The starting design was an antibody Fv against a transglycosylase SLT domain-containing protein from Streptomyces, and it sat with loops from both chains spread across the target's helices and loops. The structures and outcomes described here were all computed, and none has been checked by experiment.

Target sequence: MRRRIRAVFIEAPDRAVAIADCQSFLDPPHILPNINGTRNWGLFQISDARLKELGGTPGKALDPEWNIHAAKRLWSRDRDFGDWPHCDRAFRGSPSPSPSP

Starting design: VH: QVQLPESGPRLVKPSETLSLTCSVSGESVNNRRYGWTWIRQHPGKGLEWIGNIFYSGRTDYSPSLKTRLTISIDTSKNQFYLRLNSATAADTAVYYCARTPLGGGSEEGPIGAMDVWGQGTTVTVSS VL: DIVMTQSPLSLPVTPGEPASISCRSSQSLLRKNKNTYLDWYLQKPGQSPQLLIYLVSNRFSGVPDRFSGSGSGTYFTLKISRVEAEDVGVYYCMQSKDDYDTFGQGTKVEIK

The two are predicted to dock like this:
Amino acid sequence: MRRRIRAVFIEAPDRAVAIADCQSFLDPPHILPNINGTRNWGLFQISDARLKELGGTPGKALDPEWNIHAAKRLWSRDRDFGDWPHCDRAFRGSPSPSPSP
Amino acid sequence: QVQLPESGPRLVKPSETLSLTCSVSGESVNNRRYGWTWIRQHPGKGLEWIGNIFYSGRTDYSPSLKTRLTISIDTSKNQFYLRLNSATAADTAVYYCARTPLGGGSEEGPIGAMDVWGQGTTVTVSS
Amino acid sequence: DIVMTQSPLSLPVTPGEPASISCRSSQSLLRKNKNTYLDWYLQKPGQSPQLLIYLVSNRFSGVPDRFSGSGSGTYFTLKISRVEAEDVGVYYCMQSKDDYDTFGQGTKVEIK
Repeated sequence: MRRRIRAVFIEAPDRAVAIADCQSFLDPPHILPNINGTRNWGLFQISDARLKELGGTPGKALDPEWNIHAAKRLWSRDRDFGDWPHCDRAFRGSPSPSPSP
Repeated sequence: QVQLPESGPRLVKPSETLSLTCSVSGESVNNRRYGWTWIRQHPGKGLEWIGNIFYSGRTDYSPSLKTRLTISIDTSKNQFYLRLNSATAADTAVYYCARTPLGGGSEEGPIGAMDVWGQGTTVTVSS
Repeated sequence: DIVMTQSPLSLPVTPGEPASISCRSSQSLLRKNKNTYLDWYLQKPGQSPQLLIYLVSNRFSGVPDRFSGSGSGTYFTLKISRVEAEDVGVYYCMQSKDDYDTFGQGTKVEIK
């Protein structure tokens, strides 16, 4: 799974793997229901709203190739992981206490 | 049931290092779904976020404290730590540790919020 | 930094009456994933803070339905439909939109 994600996210391969691991434990059929009745789907936990926006279906979202490319499309809009902000903080945050910008 | 008791010295002399431990039970600090957070509250004042650490060892620090602040994690002891160098009387506070869910749906926890808190420990910085 | 400003800072209440607390952020708390990262906490006298509301309007587990949250963008409201004696304490809003979390100043709710 790591190699497949890296092959699509050539600009940020390590971070993309880390986001997927944080979101789903790199488990393509991972589905998490929300209290409001919506769901997050697959490797990158694509929400129902984003799924509709990307022209996807539940079946597509559980396919690892579709999910990875869907996540790449979301990433490409601003060239960041802003769709996954708290998992992204786990790999981005401020450096150690000395020389912080 | 997850618990996060804080521990450490109650008195710290000015210029010394303030050091606290959060001992986590009922959950692994190595869980990729959570961040581990320090918060403090000065006497008669509101809550101040200090910073957090993730299973990866990455940290976020409050800009006002970052030059003196180190947060660290020990997965073998299931603990995370706060160190604040060059303590002053302005560091006198109650210190809390907390758990923050990072990902998944709302049923796995409130993403970005602090869903479990310790009881708090009072630290006084005084000569 | 995102500045969180609460109003009022002190709120005397009569049991059985409604209460309302506002929170304003210096910038939008909405992210492109459609989530708004605004939470509410209650610190009862002598206790640790406890989560009440997350993502603007979702009640945390065990929180009574007399508590509700609403708002969008930069302006948010916590409402208590009928205040009970056990609701006294200090209420905080908090944002977790970016890399640094910040709390509001707190609103002290107390019985008149």

Numbering runs sequentially along each chain, and residues marked heavy or light belong to the antibody. Target Arg89 lay at a junction of the two chains, forming salt bridges with heavy Asp60 and light Asp101 while heavy Phe54 rested against it. Nearby, target His86 was surrounded by heavy Leu102, heavy Ile111, light Tyr37 and light Ser96. On one flank, heavy Arg32 paired with target Asp21, and on another, light Lys32 paired with target Asp78 and Asp80. Each variant was built on the best design so far, the incumbent, and compared with it.

The first variant carried heavy p.Ser56Asn in CDR-H2, where the serine had hydrogen-bonded to the backbone of target Ala90 and leaned on target Phe91. The edit was predicted to stabilize the complex, and this variant became the incumbent. Asparagine kept the bond to Ala90 but left Phe91, as did heavy Tyr55. Heavy Arg58 gave up its bond to the backbone of target Arg92 and lay along target Gly93, Ser94 and Pro95. The benefit may have come from this resettling, with the longer amide holding the same backbone anchor from a different position.

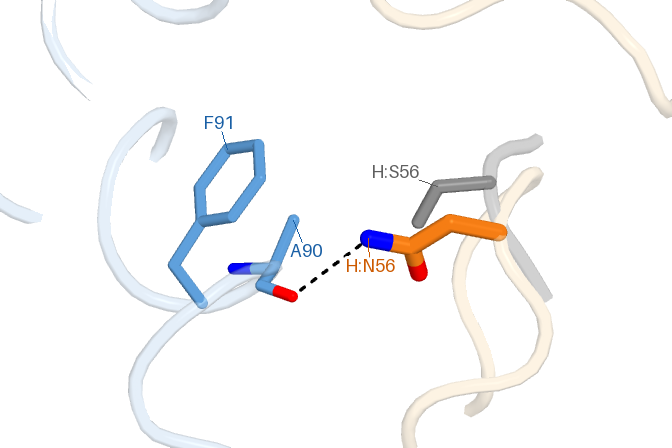
Heavy p.Ser56Asn beside target Ala90 and Phe91, with the old side chain in gray, the new one in orange and the target's residues in blue. In every panel, a dashed line is a polar contact in that particular model; the discussion ignores those that don't recur across predictions.

Heavy p.Arg33Tyr and heavy p.Leu102Phe were tried together. The arginine, in CDR-H1, had lain against target Cys22 and Phe25 and bonded to the Cys22 backbone, while the leucine, in CDR-H3, had nestled against target His86 and Cys87. The pair was predicted to destabilize the complex severely and was dropped. No reliable binding arrangement emerged, so there were no new contacts to read. Rigid rings may have fitted poorly where more pliable side chains had been, but neither edit could be blamed individually.

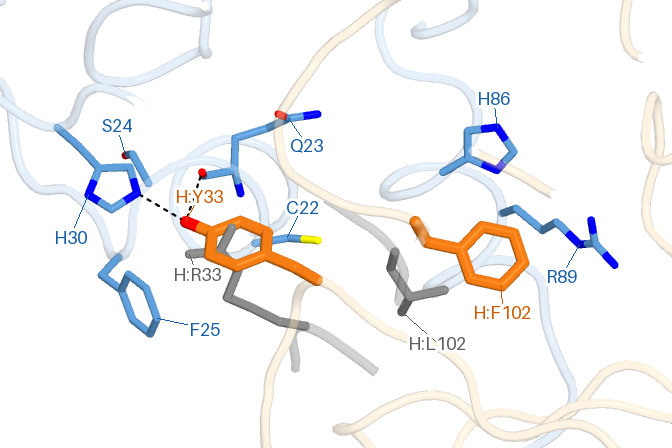
Heavy p.Arg33Tyr and p.Leu102Phe, shown with target Cys22, Phe25, His86 and neighboring residues.

Next came heavy p.Phe54Tyr, at a CDR-H2 ring that had rested on target Arg89 and Ala90. The prediction was a more stable complex, and the edit joined heavy Asn56 in the incumbent. Tyrosine preserved the packing and added a hydrogen bond to Arg89, while heavy Asn52 lost its own bond to that residue. Farther away, light Asn58 came into contact with target Ile35. Tyrosine probably suited the site because one side chain could offer the arginine both a flat surface and a polar partner.

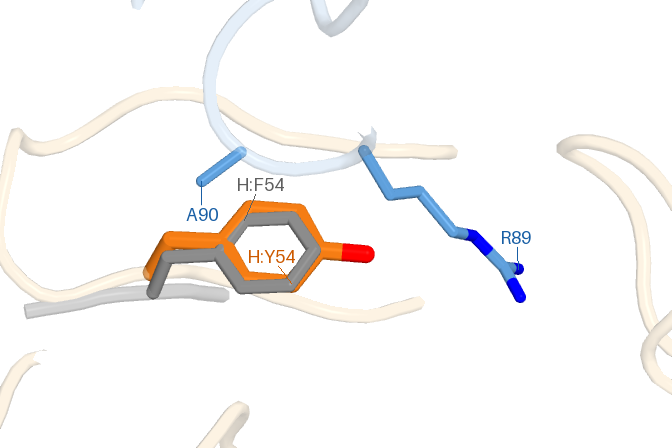
Heavy p.Phe54Tyr with target Arg89 and Ala90.

Two CDR-H3 edits followed, heavy p.Leu102Tyr and heavy p.Gly112Met. The leucine had packed against target His86 and Cys87, with a main-chain hydrogen bond to the latter, and the glycine had only grazed His86. Together they were predicted to destabilize the complex greatly, and the incumbent stayed. The variant could not be placed on the target with confidence. Both edits added bulk near His86, making crowding a plausible cause, though either one might have been responsible.

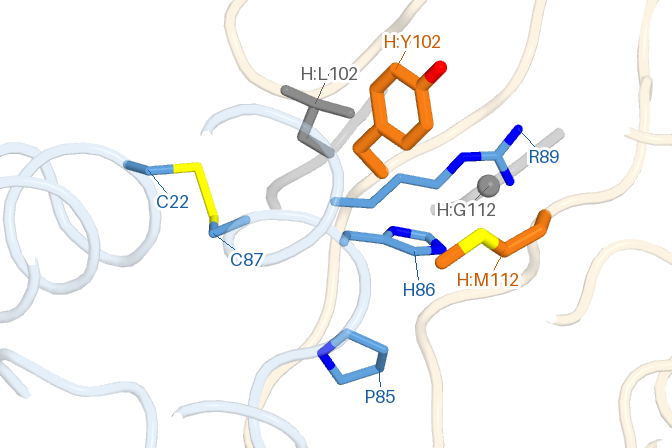
Heavy p.Leu102Tyr and p.Gly112Met, shown with target Cys22, Pro85, His86, Cys87 and Arg89.

Another variant combined heavy p.Gly109Ser with light p.Lys34Gly. The CDR-H3 glycine had made no lasting contact with the target, and the CDR-L1 lysine had sat close to the similarly charged target Arg50. This combination was predicted to stabilize the complex, and both edits were carried forward. The new serine just brushed target Leu32, the new glycine stayed clear of the target, and heavy Gly104 gained a main-chain hydrogen bond with target Cys22. Relief of charge repulsion was a reasonable explanation, but so was a shift in the CDR-H3 loop, and the two edits were never separated.

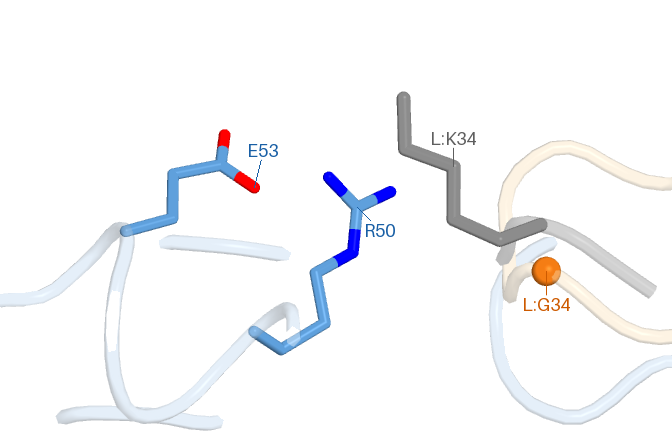
Light p.Lys34Gly with target Arg50 and Glu53.

Heavy p.Tyr54Gly removed the side chain that had covered target Arg89 and Ala90 and hydrogen-bonded to the arginine. A large destabilization was predicted, so the tyrosine was retained. Glycine made no persistent contact, and the losses spread: heavy Arg58 left target Ala90, heavy Leu102 left Cys87, and heavy Arg33 left Cys22. New packing on target Phe25 and Ile35 did not compensate. The ring had probably helped to seat the surrounding loops as well as supplying its own contacts.

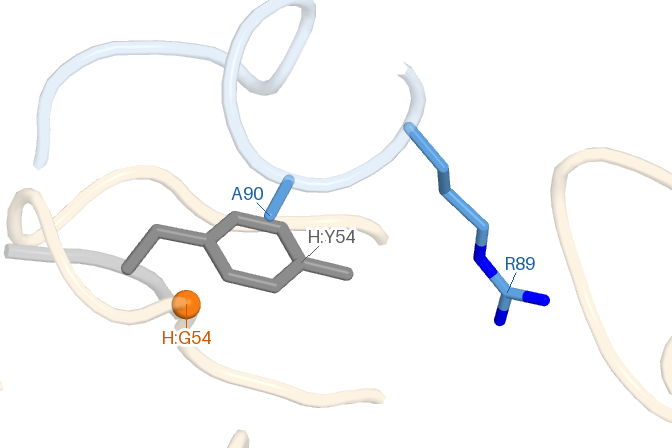
Heavy p.Tyr54Gly with target Arg89 and Ala90.

Heavy p.Gly112Lys was then paired with light p.Lys32Tyr. The glycine had lain at the edge of target His86. The lysine had formed salt bridges with target Asp78 and Asp80, touched Gly82, and bonded through its backbone to Arg50. The complex was predicted to be strongly destabilized, and neither edit was kept. With no dependable pose, the cause could only be inferred. Tyrosine could not supply a positive charge to the acidic patch, and a long, charged side chain near His86 may have lacked room.

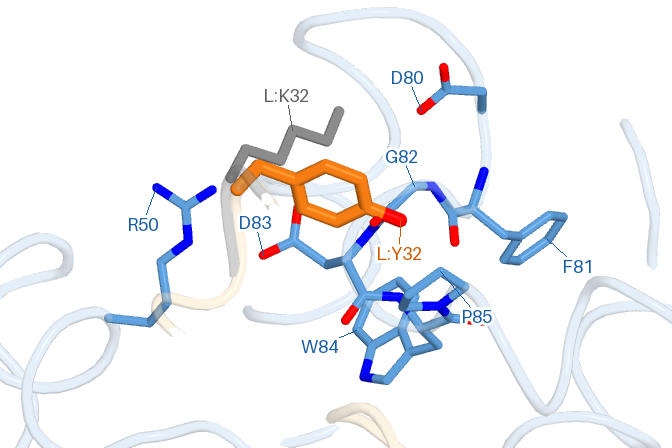
Light p.Lys32Tyr, with the variant laid onto the earlier design's pose, near target Arg50, Asp80, Gly82 and their neighbors.

Light p.Arg31Gly altered a CDR-L1 residue that had packed against target Pro85 while lying near the positive charge of target Arg92. Predicted stability was essentially unchanged, and the incumbent stood. The glycine no longer engaged the target. Target Arg89 lost its bonds to heavy Tyr54, heavy Asp60 and the backbone of light Asp99, but gained one to the backbone of light Ser96. Reduced repulsion may have offset the lost contacts, although the balance was not clear from the structure.

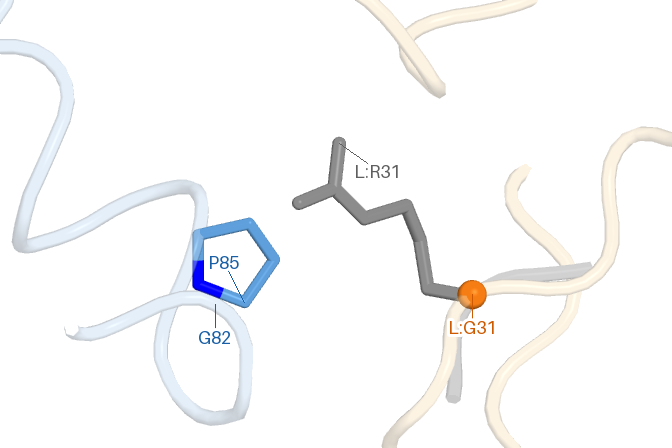
Light p.Arg31Gly with target Gly82 and Pro85.

In CDR-H3, heavy p.Ile111Val shortened a side chain that had pressed against target His86. The edit was predicted neither to stabilize nor to destabilize the complex, and it was not adopted. Valine still reached His86, suggesting that either branched hydrophobic residue could do the job and that isoleucine's extra carbon added little.

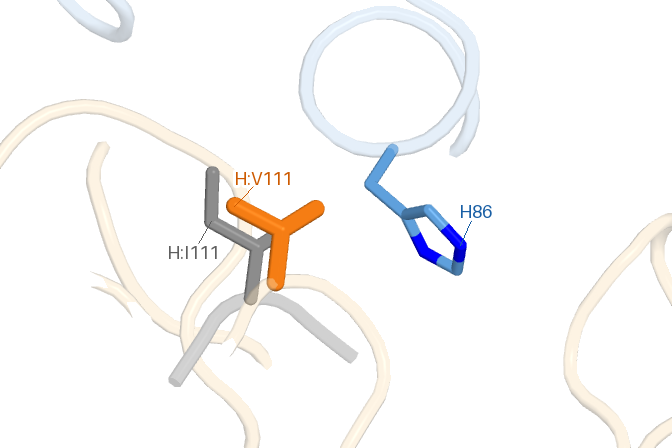
Heavy p.Ile111Val with target His86.

Light p.Asp98Thr changed a CDR-L3 residue whose backbone had hydrogen-bonded to target Arg89. Its predicted effect on stability was negligible, leaving the aspartate in place. Threonine kept only a glancing contact with Arg89, and heavy Arg58 slipped off target Ala90. The aspartate had not been in a salt bridge with the target, which may explain why its charge was dispensable.

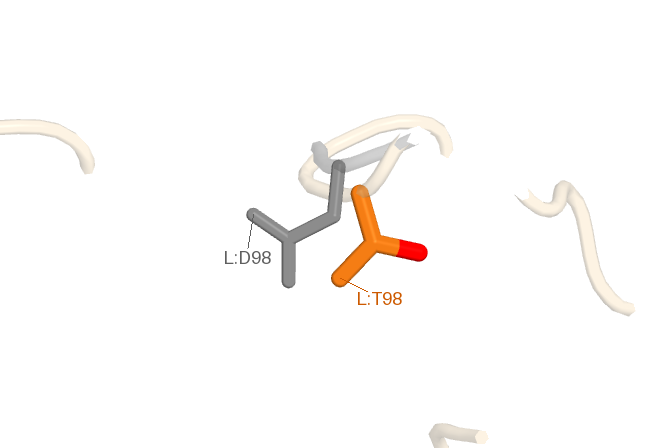
Light p.Asp98Thr, with no target residue close enough to be drawn.

Heavy p.Gly103Ala added a methyl group where CDR-H3 had skimmed target Cys22, Gln23 and Cys87. The complex was predicted to be about as stable as before, so the incumbent was kept. Alanine packed against Cys22 and Gln23, but heavy Gly104 lost its main-chain bonds to both. Heavy Arg33 bonded to those backbones instead, giving up its packing on Cys22, and heavy Ser106 bonded to target Asn34. The edit appeared to exchange one set of contacts for another of similar worth.

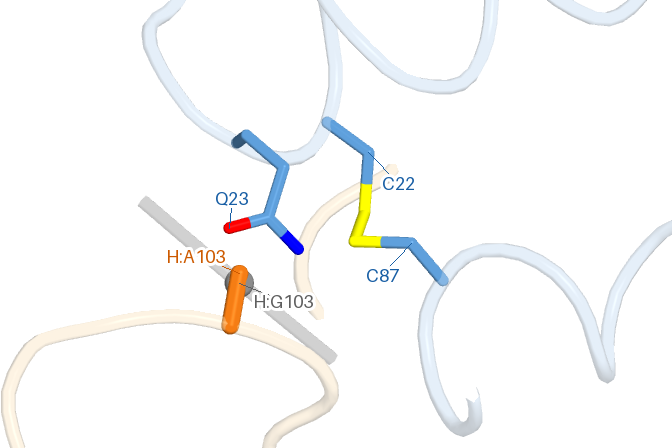
Heavy p.Gly103Ala with target Cys22, Gln23 and Cys87.

Heavy p.Leu102Asn put a polar side chain of similar size in place of the leucine lying on target His86 and Cys87. This edit was predicted to destabilize the complex markedly and was discarded. Asparagine still touched both residues and made a main-chain bond with Cys87, so its own contacts did not explain the result. Elsewhere, target Cys22 lost contacts with heavy Arg33 and Gly104, and target Ala90 lost heavy Arg58, despite gains at target Phe25 and Phe91. Shielding an amide from water in a site suited to hydrocarbon may have been costly. Along with the paired aromatic substitutions, this suggested a preference for a medium-sized aliphatic residue.

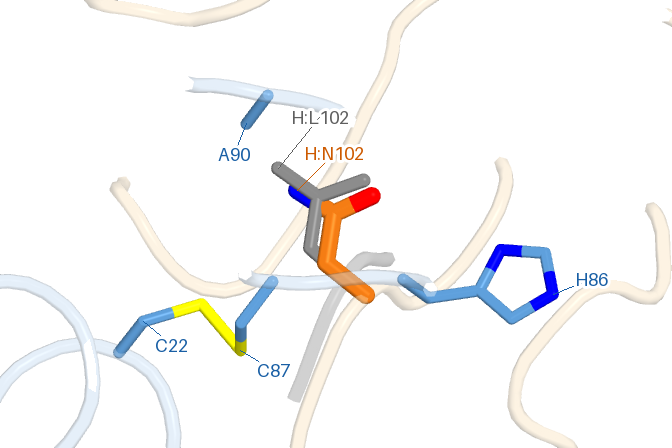
Heavy p.Leu102Asn with target Cys22, His86, Cys87 and Ala90.

With heavy p.Tyr54Met, a flexible chain replaced the ring that had packed on target Arg89 and Ala90 and bonded to the arginine. The prediction was a sharply destabilized complex, and the tyrosine again remained. Methionine touched both residues but made no hydrogen bond. Arg89 also lost heavy Asp60 and light Asp99 as partners, and heavy Arg32 stopped packing on target Asp21, while heavy Tyr55 moved onto Ala90. Similar losses around Arg89 had been tolerated with light p.Arg31Gly, and phenylalanine had served here without a hydroxyl, so the missing aromatic ring was the likelier cause.

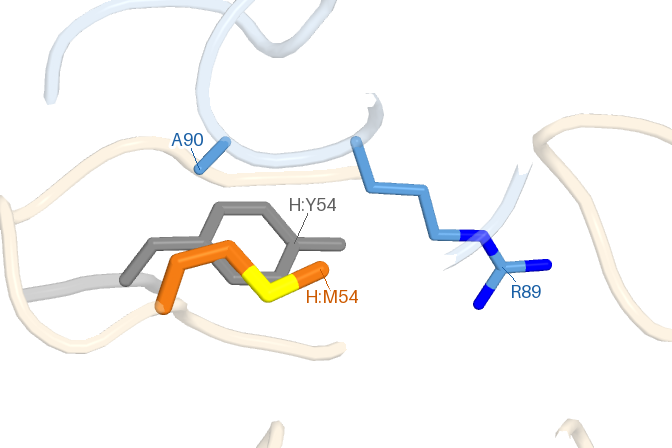
Heavy p.Tyr54Met with target Arg89 and Ala90.

Heavy p.Gly112His and light p.Tyr100Gly changed two residues that had made only faint contact, the glycine with target His86 and the CDR-L3 tyrosine with target Arg89. The pair was predicted to destabilize the complex heavily and was set aside. No trustworthy pose was obtained. Every variant that enlarged heavy Gly112 had now fared this way, consistent with a tight space, but each had carried a second edit. Here, removing the tyrosine could also have deprived the loops of internal support.

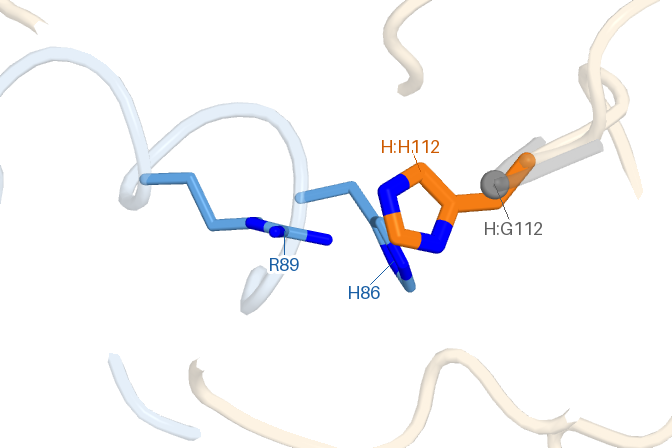
Heavy p.Gly112His, with the variant laid onto the earlier design's pose, near target His86 and Arg89.

Heavy p.Arg33Gln removed the charge from a side chain that had lain along target Cys22 and Phe25. No appreciable change in stability was predicted, and the incumbent held. Glutamine kept both contacts and added a hydrogen bond to the backbone of target Asp21. This position seemed to be served by a flexible side chain with a polar tip, whether charged or not.

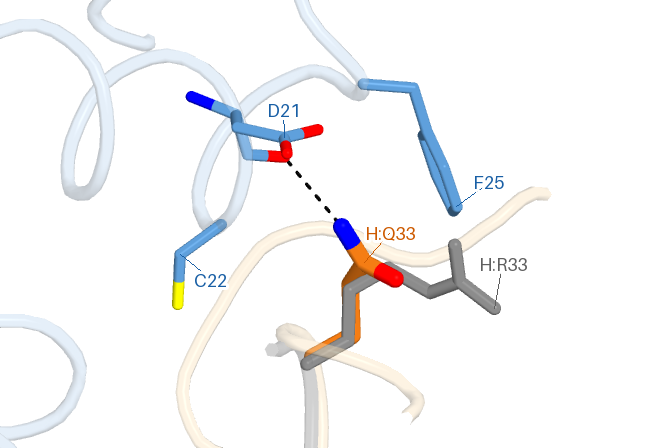
Heavy p.Arg33Gln with target Asp21, Cys22 and Phe25.

The best design overall carried heavy p.Phe54Tyr, p.Ser56Asn and p.Gly109Ser together with light p.Lys34Gly. It was predicted to form a far more stable complex than the starting design, with a confidently modelled interface. In that model, heavy residues 57 to 59 and the framework residues heavy Thr70 and Ile71 also engaged the target's tail between Gly93 and Pro97.

Final design: VH: QVQLPESGPRLVKPSETLSLTCSVSGESVNNRRYGWTWIRQHPGKGLEWIGNIYYNGRTDYSPSLKTRLTISIDTSKNQFYLRLNSATAADTAVYYCARTPLGGGSEESPIGAMDVWGQGTTVTVSS VL: DIVMTQSPLSLPVTPGEPASISCRSSQSLLRKNGNTYLDWYLQKPGQSPQLLIYLVSNRFSGVPDRFSGSGSGTYFTLKISRVEAEDVGVYYCMQSKDDYDTFGQGTKVEIK

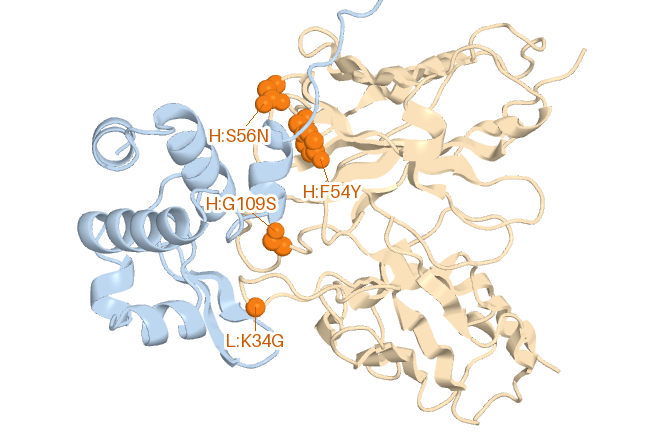
The whole final complex, with the target in pale blue, the binder in pale orange and the side chains that differ from the start as orange spheres.

Overall, the predictions favored a binder centered on the target stretch from His86 to Ala90. Target Arg89 and Ala90 were best met by an aromatic ring at heavy 54, preferably tyrosine, with asparagine at heavy 56 bonding to the Ala90 backbone. Target His86 and Cys87 favored leucine at heavy 102, supported at His86 by isoleucine or valine at heavy 111. The best model also retained acidic residues at heavy 60 and light 101 against target Arg89, and basic residues at heavy 32 and light 32 against the target's aspartates, though none of these was tested alone. Heavy 33 and 103 and light 31 and 98 each tolerated a substitution without gain. The predictions argued most clearly against losing the ring at heavy 54 or placing an amide at heavy 102. Less certainly, because the edits came in pairs, they disfavored bulky residues at heavy 102 and 112, the loss of light Lys32, and a positive charge at light 34 beside target Arg50.